# A nanobody against the endonuclease VapC

A glutamate on one helix of the target, the tRNA(fMet)-specific endonuclease VapC from Eubacteriales, takes hydrogen bonds from several CDR2 residues of the starting nanobody. Beside it lies a hydrophobic patch between helices, edged by a lysine and more acidic residues.

Target sequence: MKSNYICLDTSVFVKVLVEEEDSDKATSLMKNIIQSGQLIVLPSFAWAEVGTVLRKKRRRKELAIQEADDFWLEFRQFPGVEYLSDELLMDRAWKISRYFDMPTLYDAAFLAVAEIVKERTGEICEFWTADQRLVDQLNGRKDYVRWLKE

Starting nanobody: DVQLVESGGGLVQPGGSLRLSCAASGRTFSLFTMGWFRQAPGKEREFIGAISWLSGITYYAVSEKGRFTISRDNSKNTLYLQMNSLRPEDTAVYYCAASHHVRGLYRPERYDYWGQGTLVTVSS

Nothing here is measured in a lab: structures and outcomes alike are computed predictions. Numbering runs sequentially along each chain, with no antibody scheme. Each mutant is made from and compared with the reference, the best design so far, and all mutations are in the binder.

## CDR1 and the CDR2 contacts with the target helices

Against the reference, F32->Y with S55->G is predicted to leave the nanobody a far poorer binder. Binder F32 has no steady target contact, but S55 hydrogen-bonds to target E74 through both backbone and side chain and packs against E74 and Q77. The mutant cannot be placed reliably on the target. Losing the serine hydroxyl is a plausible cause, though the two mutations are not tested apart.

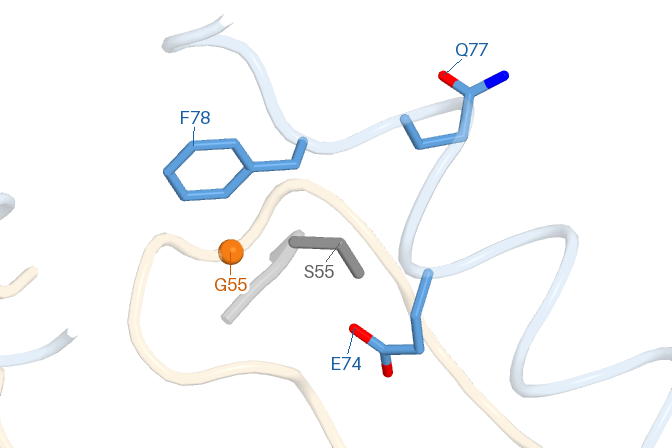
S55->G laid onto the reference pose, with the old side chain gray, the new residue orange and target E74, Q77 and F78 blue. Each close-up shows one of several predicted models, with close polar atoms joined by dashes; a bond that most other predictions lack is treated as absent in the text.

With I57->W, the nanobody is predicted to bind the target more loosely. Binder I57 rests on target L73 and Q77, whereas the tryptophan mutant has no dependable pose. The larger ring may be hard to accommodate in this background, but there are no contacts to confirm that.

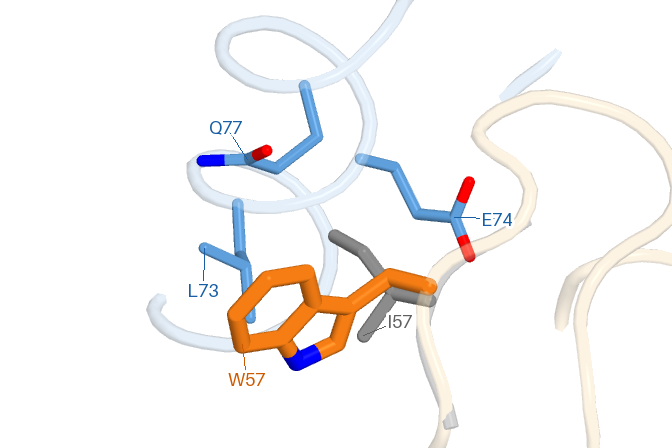
I57->W beside target L73, E74 and Q77.

The predicted consequence of F32->L is strengthened binding, and this mutant becomes the reference. Neither side chain at this CDR1 position touches the target steadily. Elsewhere, binder H100 gains a backbone hydrogen bond to target K31, while binder L54 and Y59 lose packing against target V16 and E74, respectively. The smaller residue may act indirectly, by changing how the loops settle.

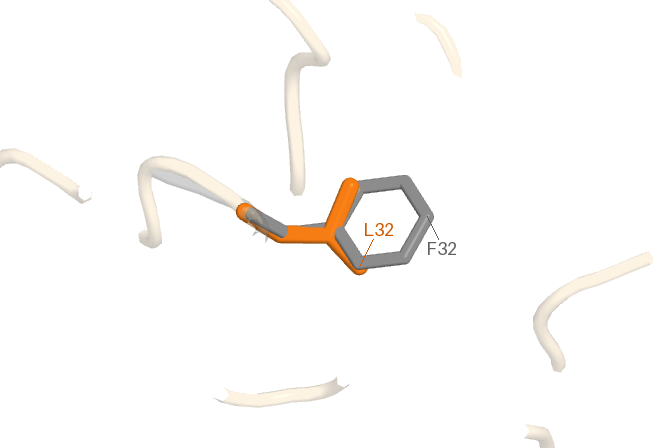
F32->L, with no target residue near enough to draw.

The I57->T mutant's predicted binding underperforms the reference by a wide margin. Threonine keeps the contact with target L73 but loses Q77. Binder L54 and Y59 recover their earlier packing and H100 adds a hydrogen bond to target K31, without making up the difference. In this background, a small polar side chain may cover too little of the helix.

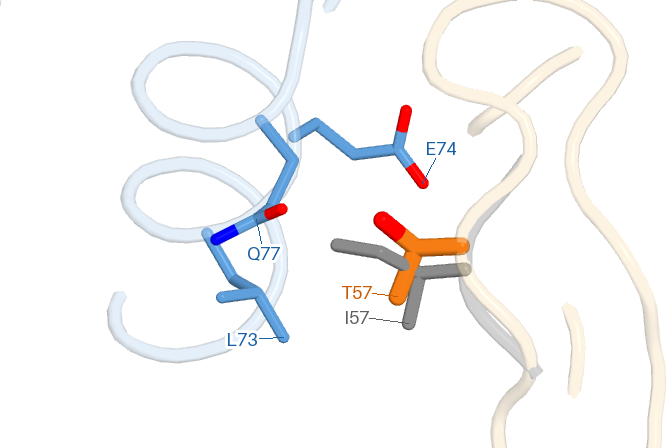
I57->T beside target L73, E74 and Q77.

Against the reference, L31->I is predicted to make a much poorer binder. In CDR1, L31 forms a backbone hydrogen bond to target K31 and lies against K31, I34 and Q35. Isoleucine keeps all of this except I34. Binder Y106 also loses its packing against target Q66, despite the same gains at binder L54, Y59 and H100 as in the previous mutant. Leucine branches farther from the backbone, which probably helps it reach the hydrophobic I34.

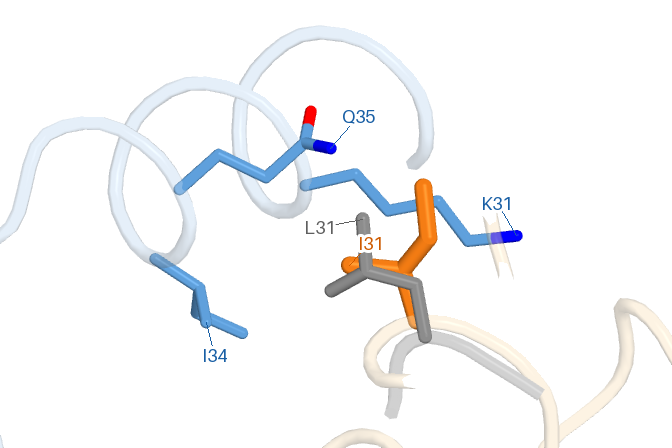
L31->I beside target K31, I34 and Q35.

With Y59->L, the nanobody is expected to bind far more loosely. In CDR2, Y59 lies against target D70 and hydrogen-bonds to E74. Leucine has neither the ring nor the hydroxyl, and the mutant finds no reliable pose. A purely nonpolar side chain seems ill suited to this acidic stretch.

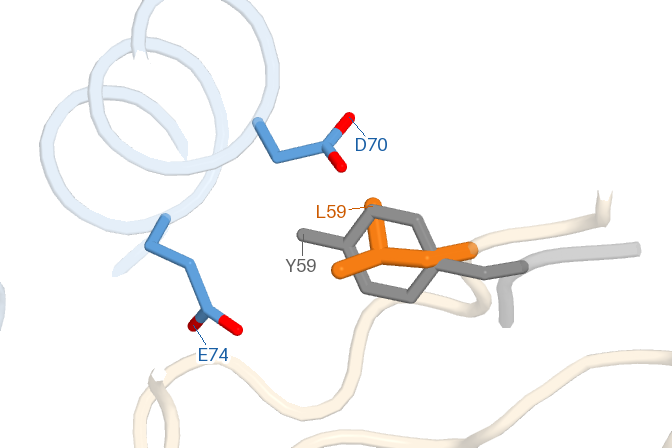
Y59->L beside target D70 and E74.

## CDR2, CDR3 and the charged rim

The predicted consequence of I57->W with H100->D is strengthened binding, and both mutations carry forward. W57 covers target L73 and Q77, as isoleucine does. In CDR3, D100 keeps the backbone hydrogen bond to target K31 and adds a salt bridge to it, while binder Y59 gains packing against target L73 and E74. The charge pair is an appealing explanation, since I57->W alone is unfavorable in the starting design. However, H100->D is never tested alone and the background now includes L32, so the gain belongs to the pair.

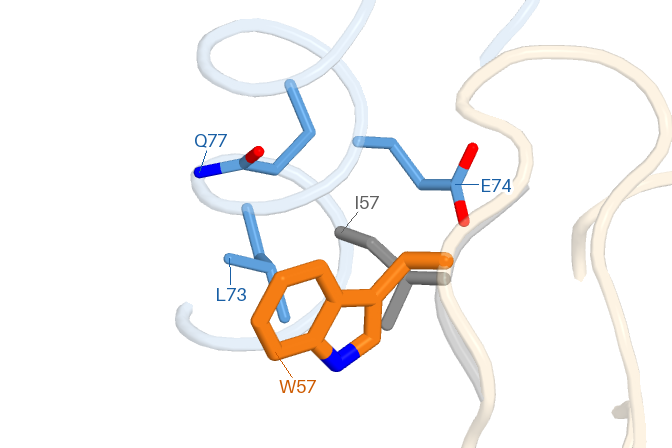
I57->W in the double mutant, beside target L73, E74 and Q77.

The R107->E mutant's modelled binding outperforms the reference, which it replaces. Neither residue at this CDR3 position makes a steady target contact, and the only change elsewhere is that binder Y59 stops packing against target E74. The contacts do not explain the gain.

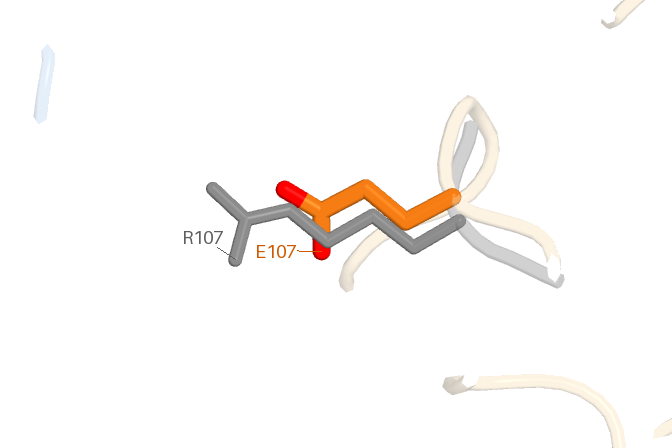
R107->E, with no target residue near enough to draw.

Against the reference, Y59->K is predicted to leave the nanobody a poorer binder. Tyrosine packs against target D70 and L73 and hydrogen-bonds to E74, and lysine trades all of that for a salt bridge with D70. Binder W57 picks up packing against target D70 and E74, and binder V102 against E74. A complementary charge apparently replaces only part of what the ring and hydroxyl provide.

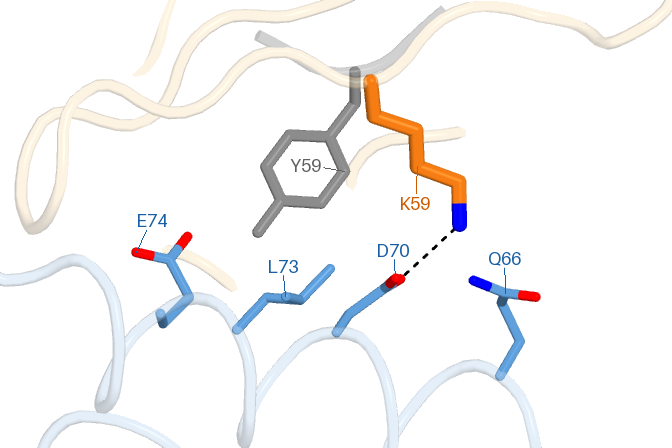
Y59->K beside target Q66, D70, L73 and E74.

With S55->D and D100->L, the nanobody is predicted to bind far more loosely. In the reference, binder S55 hydrogen-bonds to target E74 and binder D100 pairs with target K31. The mutant has no trustworthy pose. Aspartate at 55 would put a negative charge beside the glutamate, and leucine at 100 cannot form a salt bridge, so either or both could be responsible.

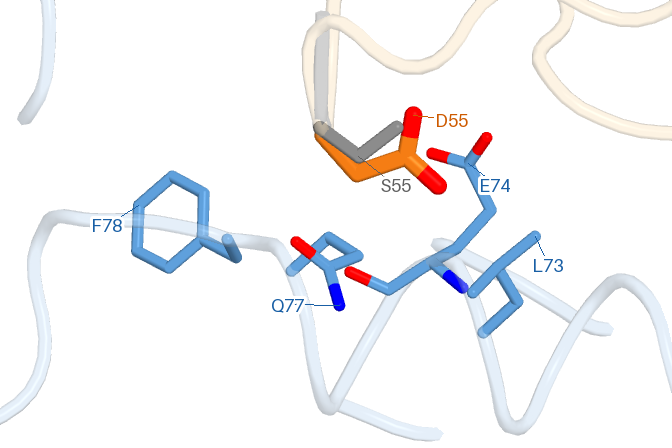
S55->D laid onto the reference pose, beside target L73, E74, Q77 and F78.

## The hydrophobic patch

The predicted consequence of L54->I is greatly weakened binding. In CDR2, L54 nestles against target V16, M30 and F78. Isoleucine keeps F78 but loses the other two and leans on target E74 instead. Binder W53, W57 and V102 also lose contact with target T27, Q77 and L17, respectively. The two isomers are similarly hydrophobic, so shape is the likely issue: branching next to the backbone may keep the loop from seating.

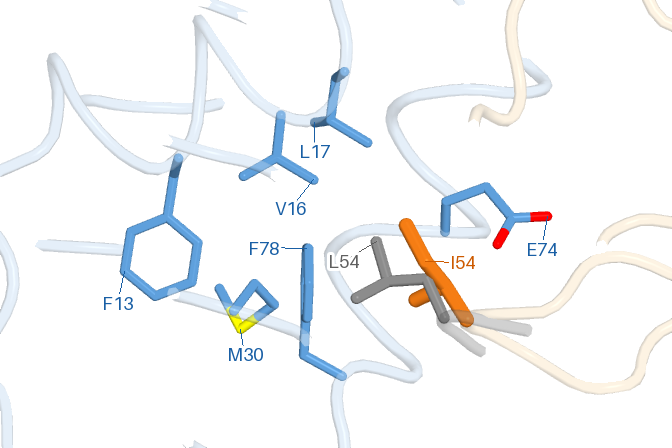
L54->I among target F13, V16, L17, M30, E74 and F78.

The V102->T mutant's computed binding underperforms the reference. In CDR3, V102 packs against target L17, whereas threonine only grazes V16, F71 and E74. Binder W53 loses target V16 and binder R103 loses its hydrogen bond to the backbone of target L17, although binder Y59 regains packing against E74. Threonine is close to valine in size, which suggests that a hydroxyl in place of a methyl suits this nonpolar spot poorly.

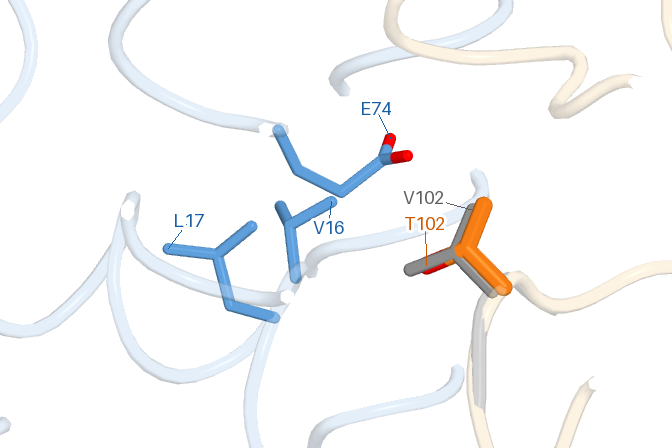
V102->T beside target V16, L17 and E74.

## CDR2 along the E74 helix

Against the reference, W57->T is predicted to leave binding about unchanged, and the reference keeps W57. Threonine retains target L73 and gives up Q77, just as in the strongly unfavorable I57->T mutant. The Q77 contact alone therefore cannot explain both results, and the needs of position 57 seem to depend on the rest of the binder.

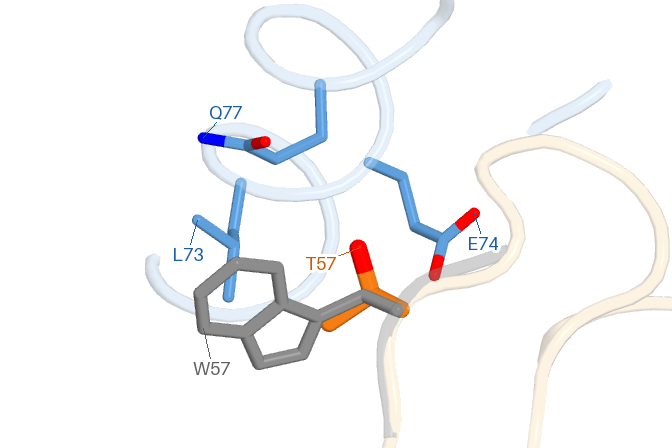
W57->T beside target L73, E74 and Q77.

With Y59->E, the nanobody is expected to bind far more loosely. Tyrosine's contacts with target D70, L73 and E74 give way to a complex that cannot be modelled with confidence. Glutamate removes the ring and probably repels both acids, consistent with the milder loss for lysine at this position.

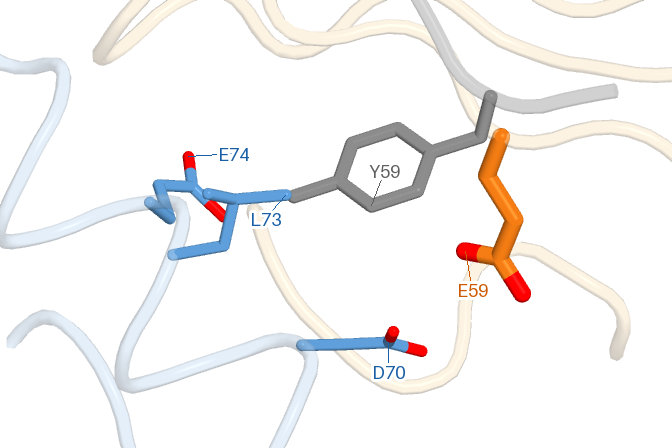
Y59->E beside target D70, L73 and E74.

The predicted consequence of S55->K is greatly weakened binding. Serine fits against target E74 and Q77 and hydrogen-bonds to the glutamate, while the lysine mutant has no reliable pose despite its complementary charge. This position appears to need a short hydrogen-bond donor, which also fits the double mutants carrying glycine or aspartate here.

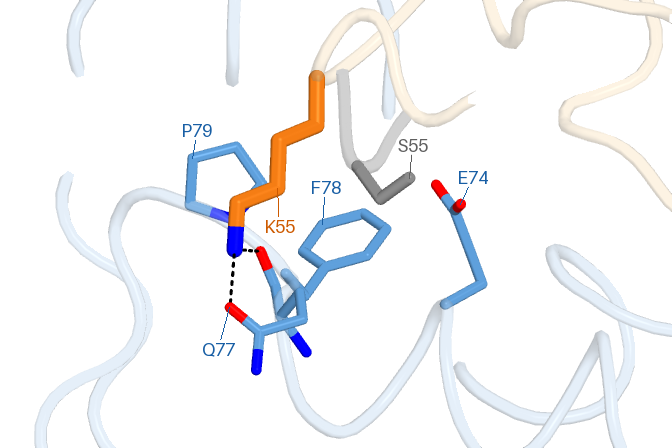
S55->K beside target E74, Q77, F78 and P79.

## The whole interface

The best design carries F32->L, I57->W, H100->D and R107->E. It is predicted to bind far better than the starting nanobody, and its interface is modelled with confidence.

Final nanobody: DVQLVESGGGLVQPGGSLRLSCAASGRTFSLLTMGWFRQAPGKEREFIGAISWLSGWTYYAVSEKGRFTISRDNSKNTLYLQMNSLRPEDTAVYYCAASDHVRGLYEPERYDYWGQGTLVTVSS

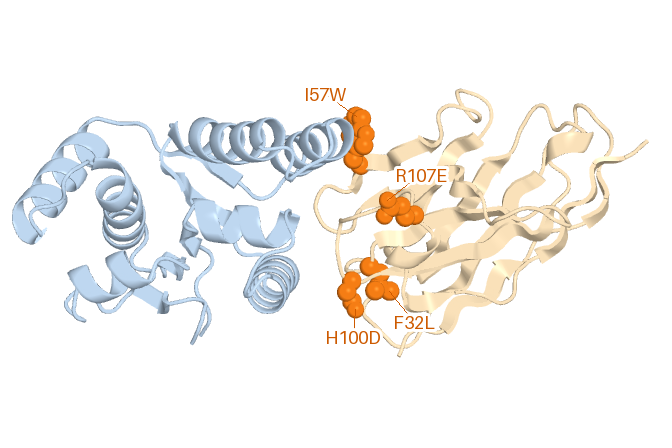
The final complex, with the target pale blue, the binder pale orange and the side chains that differ from the start as orange spheres.

The predictions favor a binder that surrounds target E74 with neutral hydrogen-bond donors: serines at 52 and 55 and tyrosine at 59. On the hydrophobic patch they favor leucines at 31 and 54 and valine at 102, alongside binder W53. At the rim, binder D100 pairs with target K31, binder R103 and R110 pair with target E19, and binder Y106 hydrogen-bonds to target D70. The roles of binder S52, W53, R103, Y106 and R110 rest on modelled contacts alone, since none is mutated.

Away from direct contact, the predictions prefer leucine at 32 and glutamate at 107, while position 57 accepts tryptophan or threonine in the final background. They disfavor isoleucine at 31 or 54, threonine at 102, a long or charged side chain at 55, and trading the tyrosine at 59 for an aliphatic or charged residue, even one whose charge complements the target.